How can a binder grip a surface where greasy side chains lie among charged ones? This site on the RNA-binding protein KhpA offers isoleucines and an arginine on its helical side, next to strands that mix hydrophobic residues with lysines and a glutamate. The binder is a nanobody. All structures and changes in binding described here are computed, not measured.

Target sequence: MSRYFDTVNFLVENLVEDKSSFHLESNEKGKSIFIKIIVDETNMGKLIGKNGRIITSIRTLISSIAKKENKIVKIEIKKAG

Starting nanobody: QVQLQESGGGLVQAGGSLRLSCAASGNLFDFFTHGWYRQAPGKEREFVAGIDWDDDTNYADSVKGRFTISRDNAKNTVYLQMNSLKPEDTAVYYCAVSLAYSLEDEDDVDYWGQGTQVTVSS

The predicted pose of the binder on its target:
């Protein structure tokens, strides 16, 4: 698993109510890495944050790390079920 | 809750241009992927263009080179500039948004606008 996956997983598990309320899926194609956060509807607000501040912060941080390694990371959220 | 309001549709001669706008209400604009779908009479709704939160764009093959998607985050508005219009571009155009990085899968669309009619006469 990539460090981007591990970092996102750590952040999300500490933002939602418990570990069973989400999981991550990851896919890599060339220099692009796609991370999907699949989460219960009740916890979506915690990941998004007020005015999207949480998800935007996660994306910005991961993008900064990815640039150092010449990678592009796209992080998306999907409702479970 | 996100509300989407399309504008700019109308009747235009083939070869002409139109600019569609989609104004989004709420404070959720910057982290969604935004885009446009269209549905012609008797056909299934199809993807037209999308722009994600990194300003990466993609287009259906049938509109590449003629249509340009852009956004203005200060106005919470997405634009579709449609040039060199053809009769086959006649459709209802729907504004769409998603938390996914792409709108090409209709099942990933989280919110839809009500649609605006574009009619291209020959």
């Amino acid at each position: 698993m990539s460090r981007y996956f591990d970092t996102v997983n750590f952040l999300v598990e500490n933002l939602v109510e418990d570990k069973s309320s989400f999981h991550l899926e990851s896919n890599e194609k060339g220099k692009s890495i796609f991370i999907k956060i699949i989460v219960d509807e009740t916890n979506m607000g915690k990941l998004i944050g007020k005015n999207g501040r949480i998800i935007t912060s996660i994306r910005t941080l991961i993008s900064s790390i990815a640039k150092k390694e010449n990678k592009i990371v796209k992080i998306e959220i999907k409702k479970a079920g | 809750q996100v509300q989407l309001q399309e504008s700019g549709g109308g009747l235009v001669q083939a070869g002409g241009s139109l600019r569609l706008s989609c104004a989004a209400s709420g404070n959720l604009f910057d982290f969604f992927t935004h885009g446009w779908y269209r549905q012609a009479p008797g056909k299934e709704r199809e993807f037209v263009a999308g722009i994600d939160w990194d300003d990466d764009t993609n287009y259906a093959d049938s509109v590449k080179g003629r249509f340009t998607i852009s956004r203005d985050n200060a106005k919470n508005t997405v634009y579709l500039q449609m040039n060199s219009l053809k009769p086959e571009d006649t459709a209802v155009y729907y504004c769409a948004v998603s938390l996914a990085y792409s709108l090409e899968d209709e099942d990933d669309v989280d919110y839809w606008g009500q649609g605006t009619q574009v009619t291209v006469s020959s």

Numbering runs sequentially along each chain, with no antibody scheme. Swaps are always in the binder, and each variant is made from the template, the best design so far.

Could you say whether the binder attaches better after F31L+D52E+A100Y?

Prediction: No, it attaches far less well. In the template, F31 in CDR1 rests against target I48, G52 and I55, D52 in CDR2 forms a salt bridge with target K74, and A100 in CDR3 grazes target E76 and I77. The variant cannot be placed reliably, so its contacts are unknown and no single swap can be blamed.

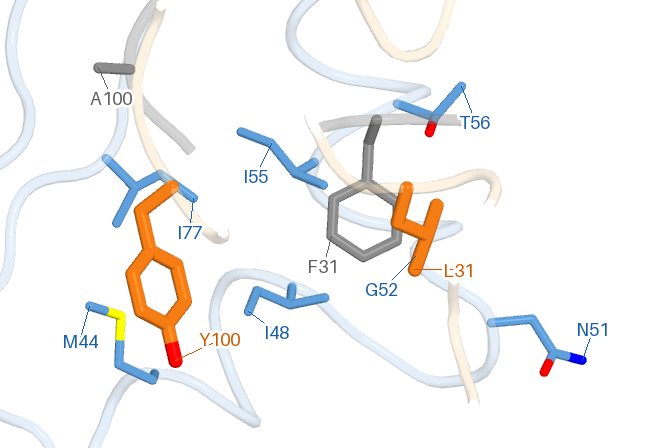
F31L and A100Y near target I48, I55 and I77, with old side chains gray, new ones orange and target residues blue. These views use one predicted model apiece and draw its polar contacts as dashes; some don't hold up in repeat predictions, and the text doesn't count them.

Does W53F+D56T+A100T impair binding?

Prediction: Yes, severely. W53 in CDR2 lies against target R59, I75 and E76, while binder D56 pairs with target K74. A smaller ring and a missing charge may weaken that patch, though the branched threonine at 100 could also matter. No dependable bound structure emerges.

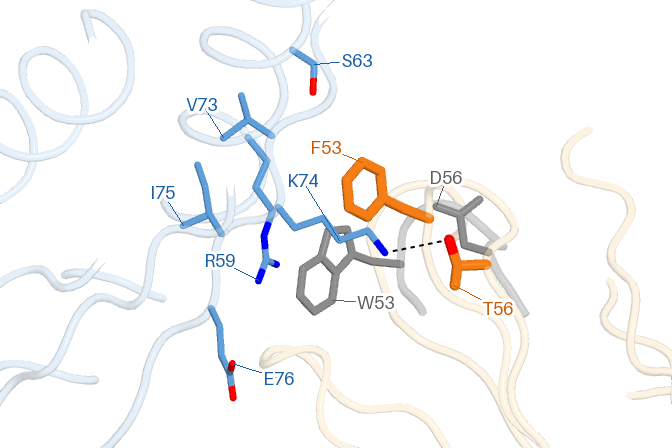
W53F and D56T beside target R59, K74, I75 and E76.

Weaker or stronger: the binder with F31L+W53Y+Y101D?

Prediction: Much weaker. An aromatic contact changes in each binding loop, and the binder's position becomes uncertain. The template's Y101 leans on target F34 and E76, with a backbone hydrogen bond to the latter. Aspartate would remove the ring and bring a negative charge near that glutamate.

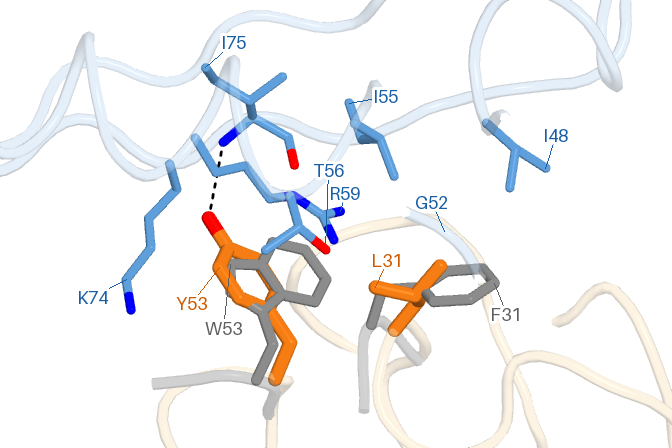
F31L and W53Y with target I48, I55, R59 and I75.

Is D30I+A100L likely to make the binder stickier?

Prediction: No, likely far less sticky, with no trustworthy placement. Binder D30 has no lasting contact with the target, and A100 only brushes target E76 and I77. So little is given up that the contacts do not explain the drop.

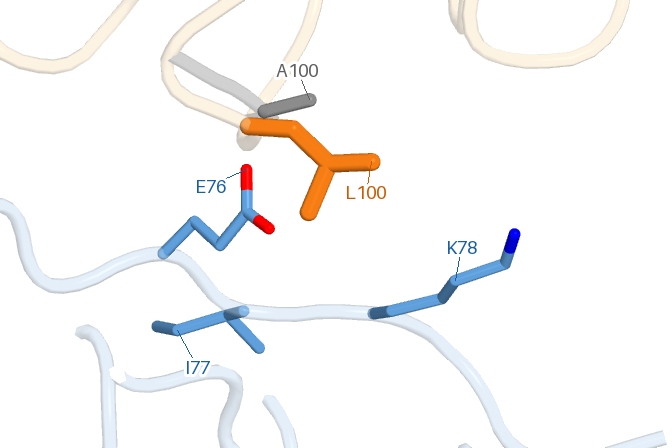
A100L near target E76, I77 and K78, with the variant laid onto the template's pose.

Claim: the W53Y+Y101V variant and the template bind about equally. True or false?

Prediction: False; the variant binds worse. Both original rings touch target E76, with W53 also reaching target R59 and Y101 target F34. Smaller side chains plausibly cover less of this surface, although their arrangement is unresolved.

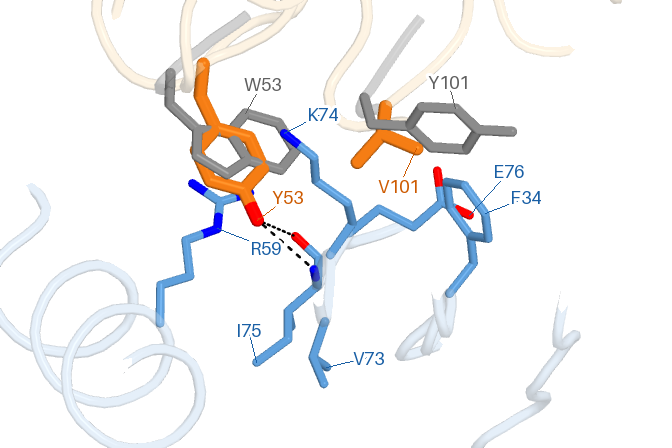
W53Y and Y101V among target F34, R59, I75 and E76.

After N27Q+W53L, does the binder attach better than before?

Prediction: No, far less well, and it finds no convincing position. N27 in CDR1 hydrogen-bonds to N51 in a target loop. Glutamine carries the same amide farther out, while leucine at 53 lacks tryptophan's broad, flat face. Either could spoil the fit.

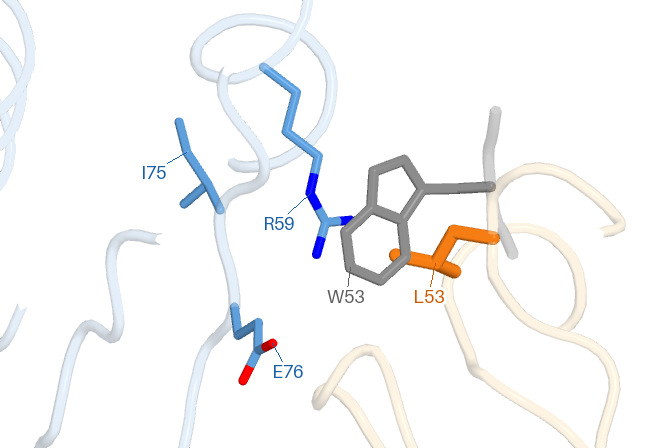
W53L next to target R59, I75 and E76.

Is binding impaired by D52Q+D56I+L99V?

Prediction: Yes, heavily. Binder D52, D54 and D56 cluster around the positive charge of target K74, and these swaps neutralize most of that cluster. Valine also shortens the side chain that meets target I77. Lost charge pairing is a reasonable suspect, but there is no reliable complex to inspect.

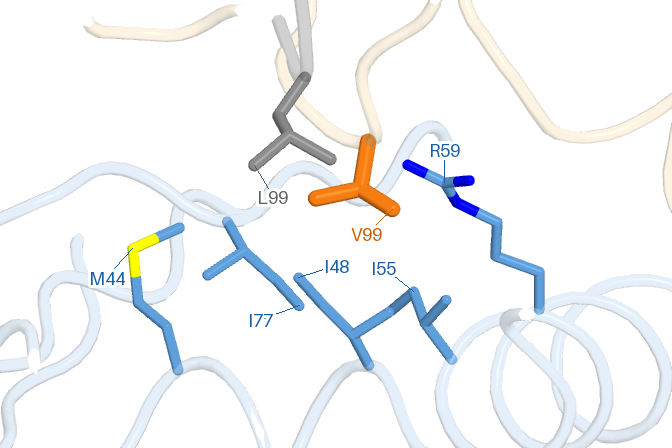
L99V with target M44, I48, I55 and I77.

Does A100G+D108L leave binding weaker or stronger?

Prediction: Far weaker, with no settled binding geometry. Leucine cannot keep the salt bridge from binder D108 to target K78, and glycine removes the methyl group near target E76. Together they might also disturb the shape of CDR3, so the lost bridge need not be the cause.

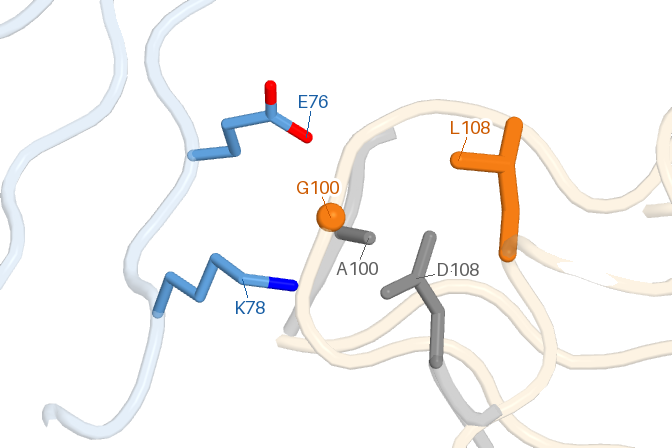
A100G and D108L beside target E76 and K78.

Is the binder likely to be stickier with F31L+L99N?

Prediction: No, likely unchanged, and the template stays. L31 still meets target G52 and I55, but loses the contact with target I48 and the backbone hydrogen bond to target R59. N99 merely skims target E76 and I77. Elsewhere, binder Y101 gains contact with target K74, perhaps offsetting some losses. The bridge from binder D108 to target K78 disappears, which suggests it is dispensable.

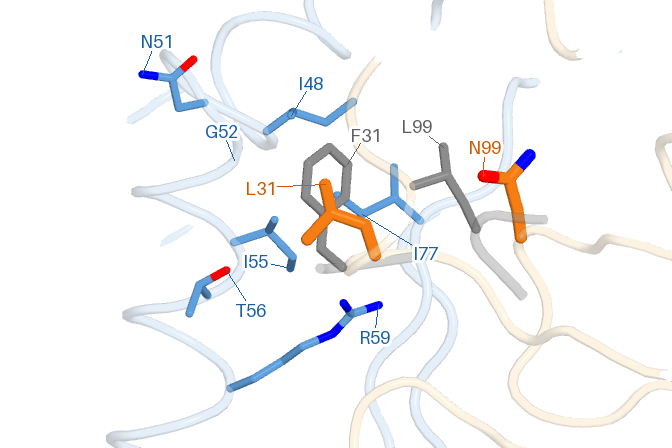
F31L and L99N among target I48, G52, I55 and I77.

True or false: the F31P+D56E variant binds about as well as the template?

Prediction: False; it binds worse, and how it sits is unclear. Proline removes the ring lying on the target's helical side and constrains the CDR1 backbone. Glutamate keeps the charge that pairs with target K74 but lengthens its reach. Their effects cannot be separated.

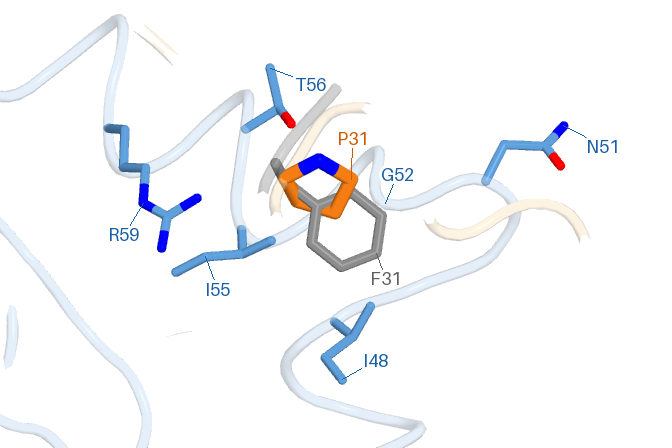
F31P facing target I48, G52, I55 and R59.

Does L99H+Y101F harm binding?

Prediction: Yes, greatly. Histidine puts a polar ring where leucine nestles against target I77, and phenylalanine strips the hydroxyl from the ring beside target F34 and E76. Since polar asparagine is tolerated at 99 in an earlier variant, histidine's shape or the missing hydroxyl may matter more than polarity. No credible structure decides between them.

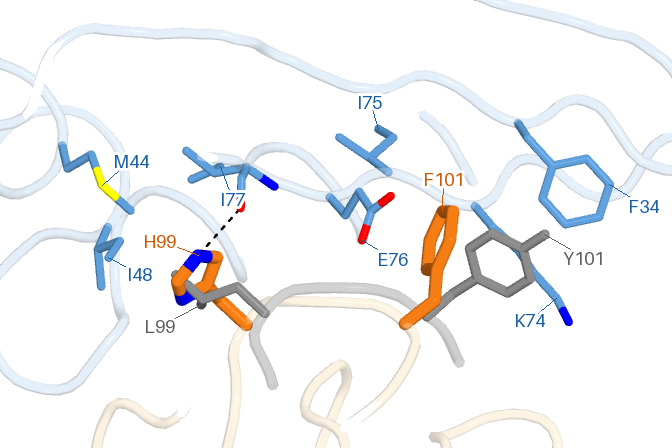
L99H and Y101F near target F34, E76 and I77.

Weaker or stronger: the binder with D52F+A100Y?

Prediction: Much weaker, without a clear placement. Phenylalanine forfeits the salt bridge from position 52 to target K74, and tyrosine adds a bulky ring beside target E76 and I77. Both variants with A100Y fare badly, but both also alter D52, leaving the cause open.

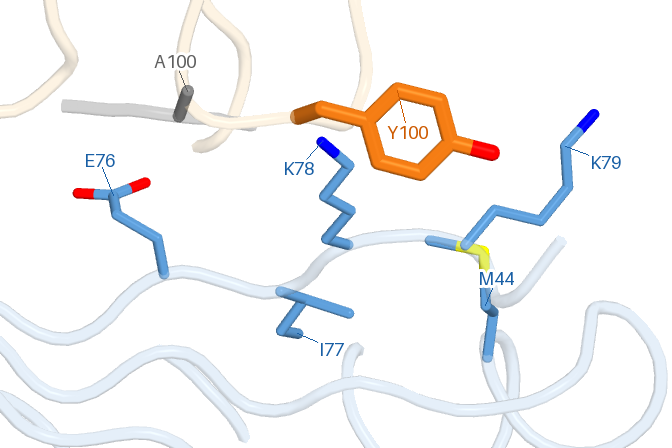
A100Y alongside target E76, I77 and K78.

Is F31I+A100L likely to make the binder stickier?

Prediction: Yes, likely far stickier, and this becomes the template. I31 holds on to target I48 and I55 and keeps the backbone hydrogen bond to target R59. L100 now presses against target K36 and E76, where alanine hardly reached, while the bridge from binder D108 to target K78 is lost.

Lysine and glutamate have hydrocarbon stems that leucine can cover, which may explain some of the gain. Yet A100L fares badly alongside D30I, so its value seems to depend on context, and neither swap earns sole credit.

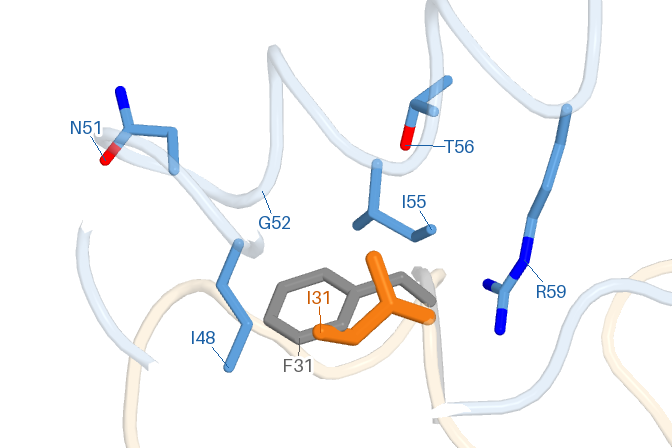
F31I against target I48, G52, I55 and R59.

Could you say whether D30I+F32Y+D55G helps the binder attach?

Prediction: Yes, it attaches better, and all three swaps join the template. None of the old side chains has a steady contact. I30 now lightly touches target N51 and T56, while Y32 and G55 still have no regular partner. The contacts explain little; an effect on loop shape is possible.

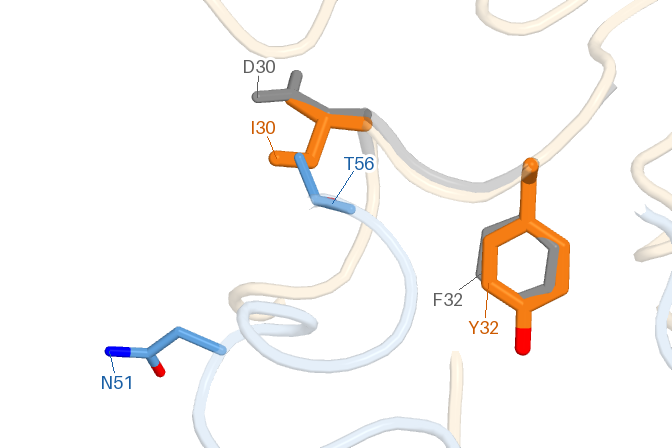
D30I and F32Y with target N51 and T56.

Claim: the L100D+Y101D variant and the template bind about equally. True or false?

Prediction: False; it binds far worse and has no well-defined position. In the template, L100 covers target K36 and E76, and Y101 covers target F34, K74 and E76. Despite the nearby lysines, aspartates probably suit this patch poorly, offering little nonpolar surface and repelling the glutamate.

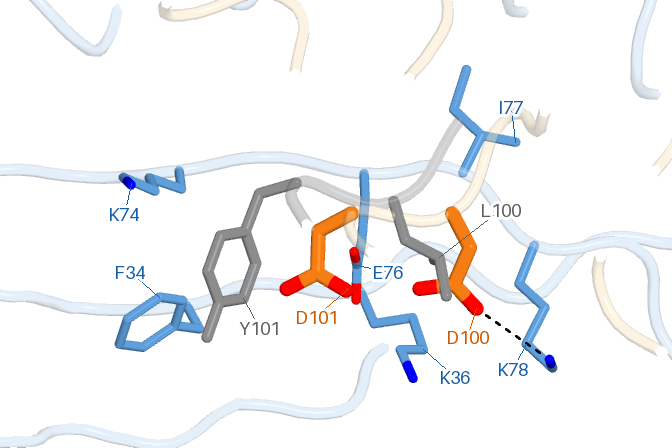
L100D and Y101D among target F34, K36, K74 and E76.

Does N27D+L99H+L100V impair binding?

Prediction: Yes, sharply. D27 loses the hydrogen bond to target N51 and only grazes it. H99 gives up both close packing and a backbone-to-backbone hydrogen bond with target I77. The shorter V100 reaches target E76 but no longer K36, and binder Y101 stops packing against target E76. A new contact between binder L28 and target I48 apparently cannot make up for this loosening.

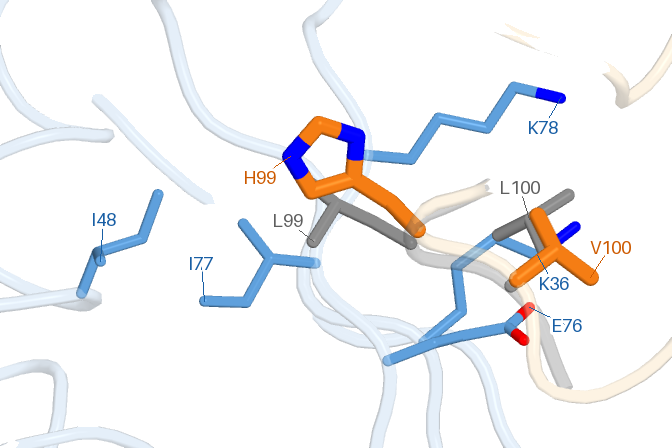
L99H and L100V near target K36, E76 and I77.

Weaker or stronger: the binder with I30D+E106A?

Prediction: Neither, so the template is kept. Restoring aspartate at 30 removes faint contacts with target N51 and T56, and binder I31 slips away from target G52. Position 106 has no steady contact before or after. This suggests that I30 contributes little, unless the two swaps offset each other.

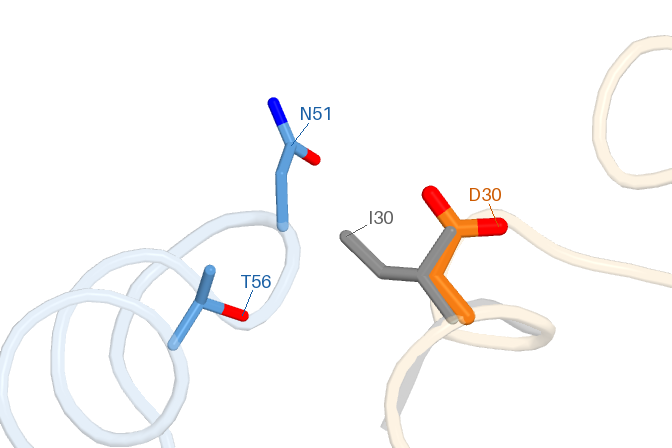
I30D beside target N51 and T56.

Which design comes out best overall?

Prediction: The one carrying D30I+F31I+F32Y+D55G+A100L, which is expected to bind far better than the starting nanobody and has a confidently modelled interface.

Its sequence: QVQLQESGGGLVQAGGSLRLSCAASGNLFIIYTHGWYRQAPGKEREFVAGIDWDGDTNYADSVKGRFTISRDNAKNTVYLQMNSLKPEDTAVYYCAVSLLYSLEDEDDVDYWGQGTQVTVSS

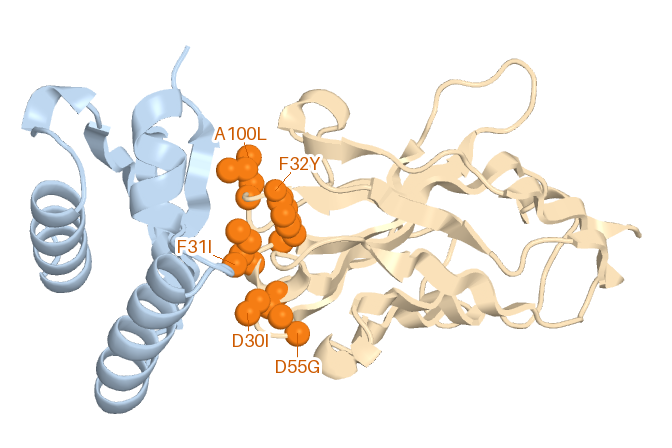
The whole final complex, with the target pale blue, the binder pale orange and side chains that differ from the start as orange spheres.

What does this target want from a binder?

The predictions favor hydrophobic coverage flanked by specific polar partners. On the helical side, binder position 31 suits a nonpolar side chain against target I48 and I55, and it need not be aromatic. Nearby, binder N27 hydrogen-bonds to target N51. Along the strands, binder L99 packs and pairs its backbone with target I77, L100 spans target K36 and E76, and the broad rings of W53 and Y101 cover the surface from target R59 to F34. The binder's D52, D54 and D56 supply negative charge around target K74, whereas a salt bridge to target K78 appears optional.

The predictions disfavor variants that shrink the rings at 53 or 101, disturb the aspartate cluster, put histidine at 99, or place acids at 100 and 101. Because every variant combines swaps, these preferences are firmer for the combinations than for any one residue.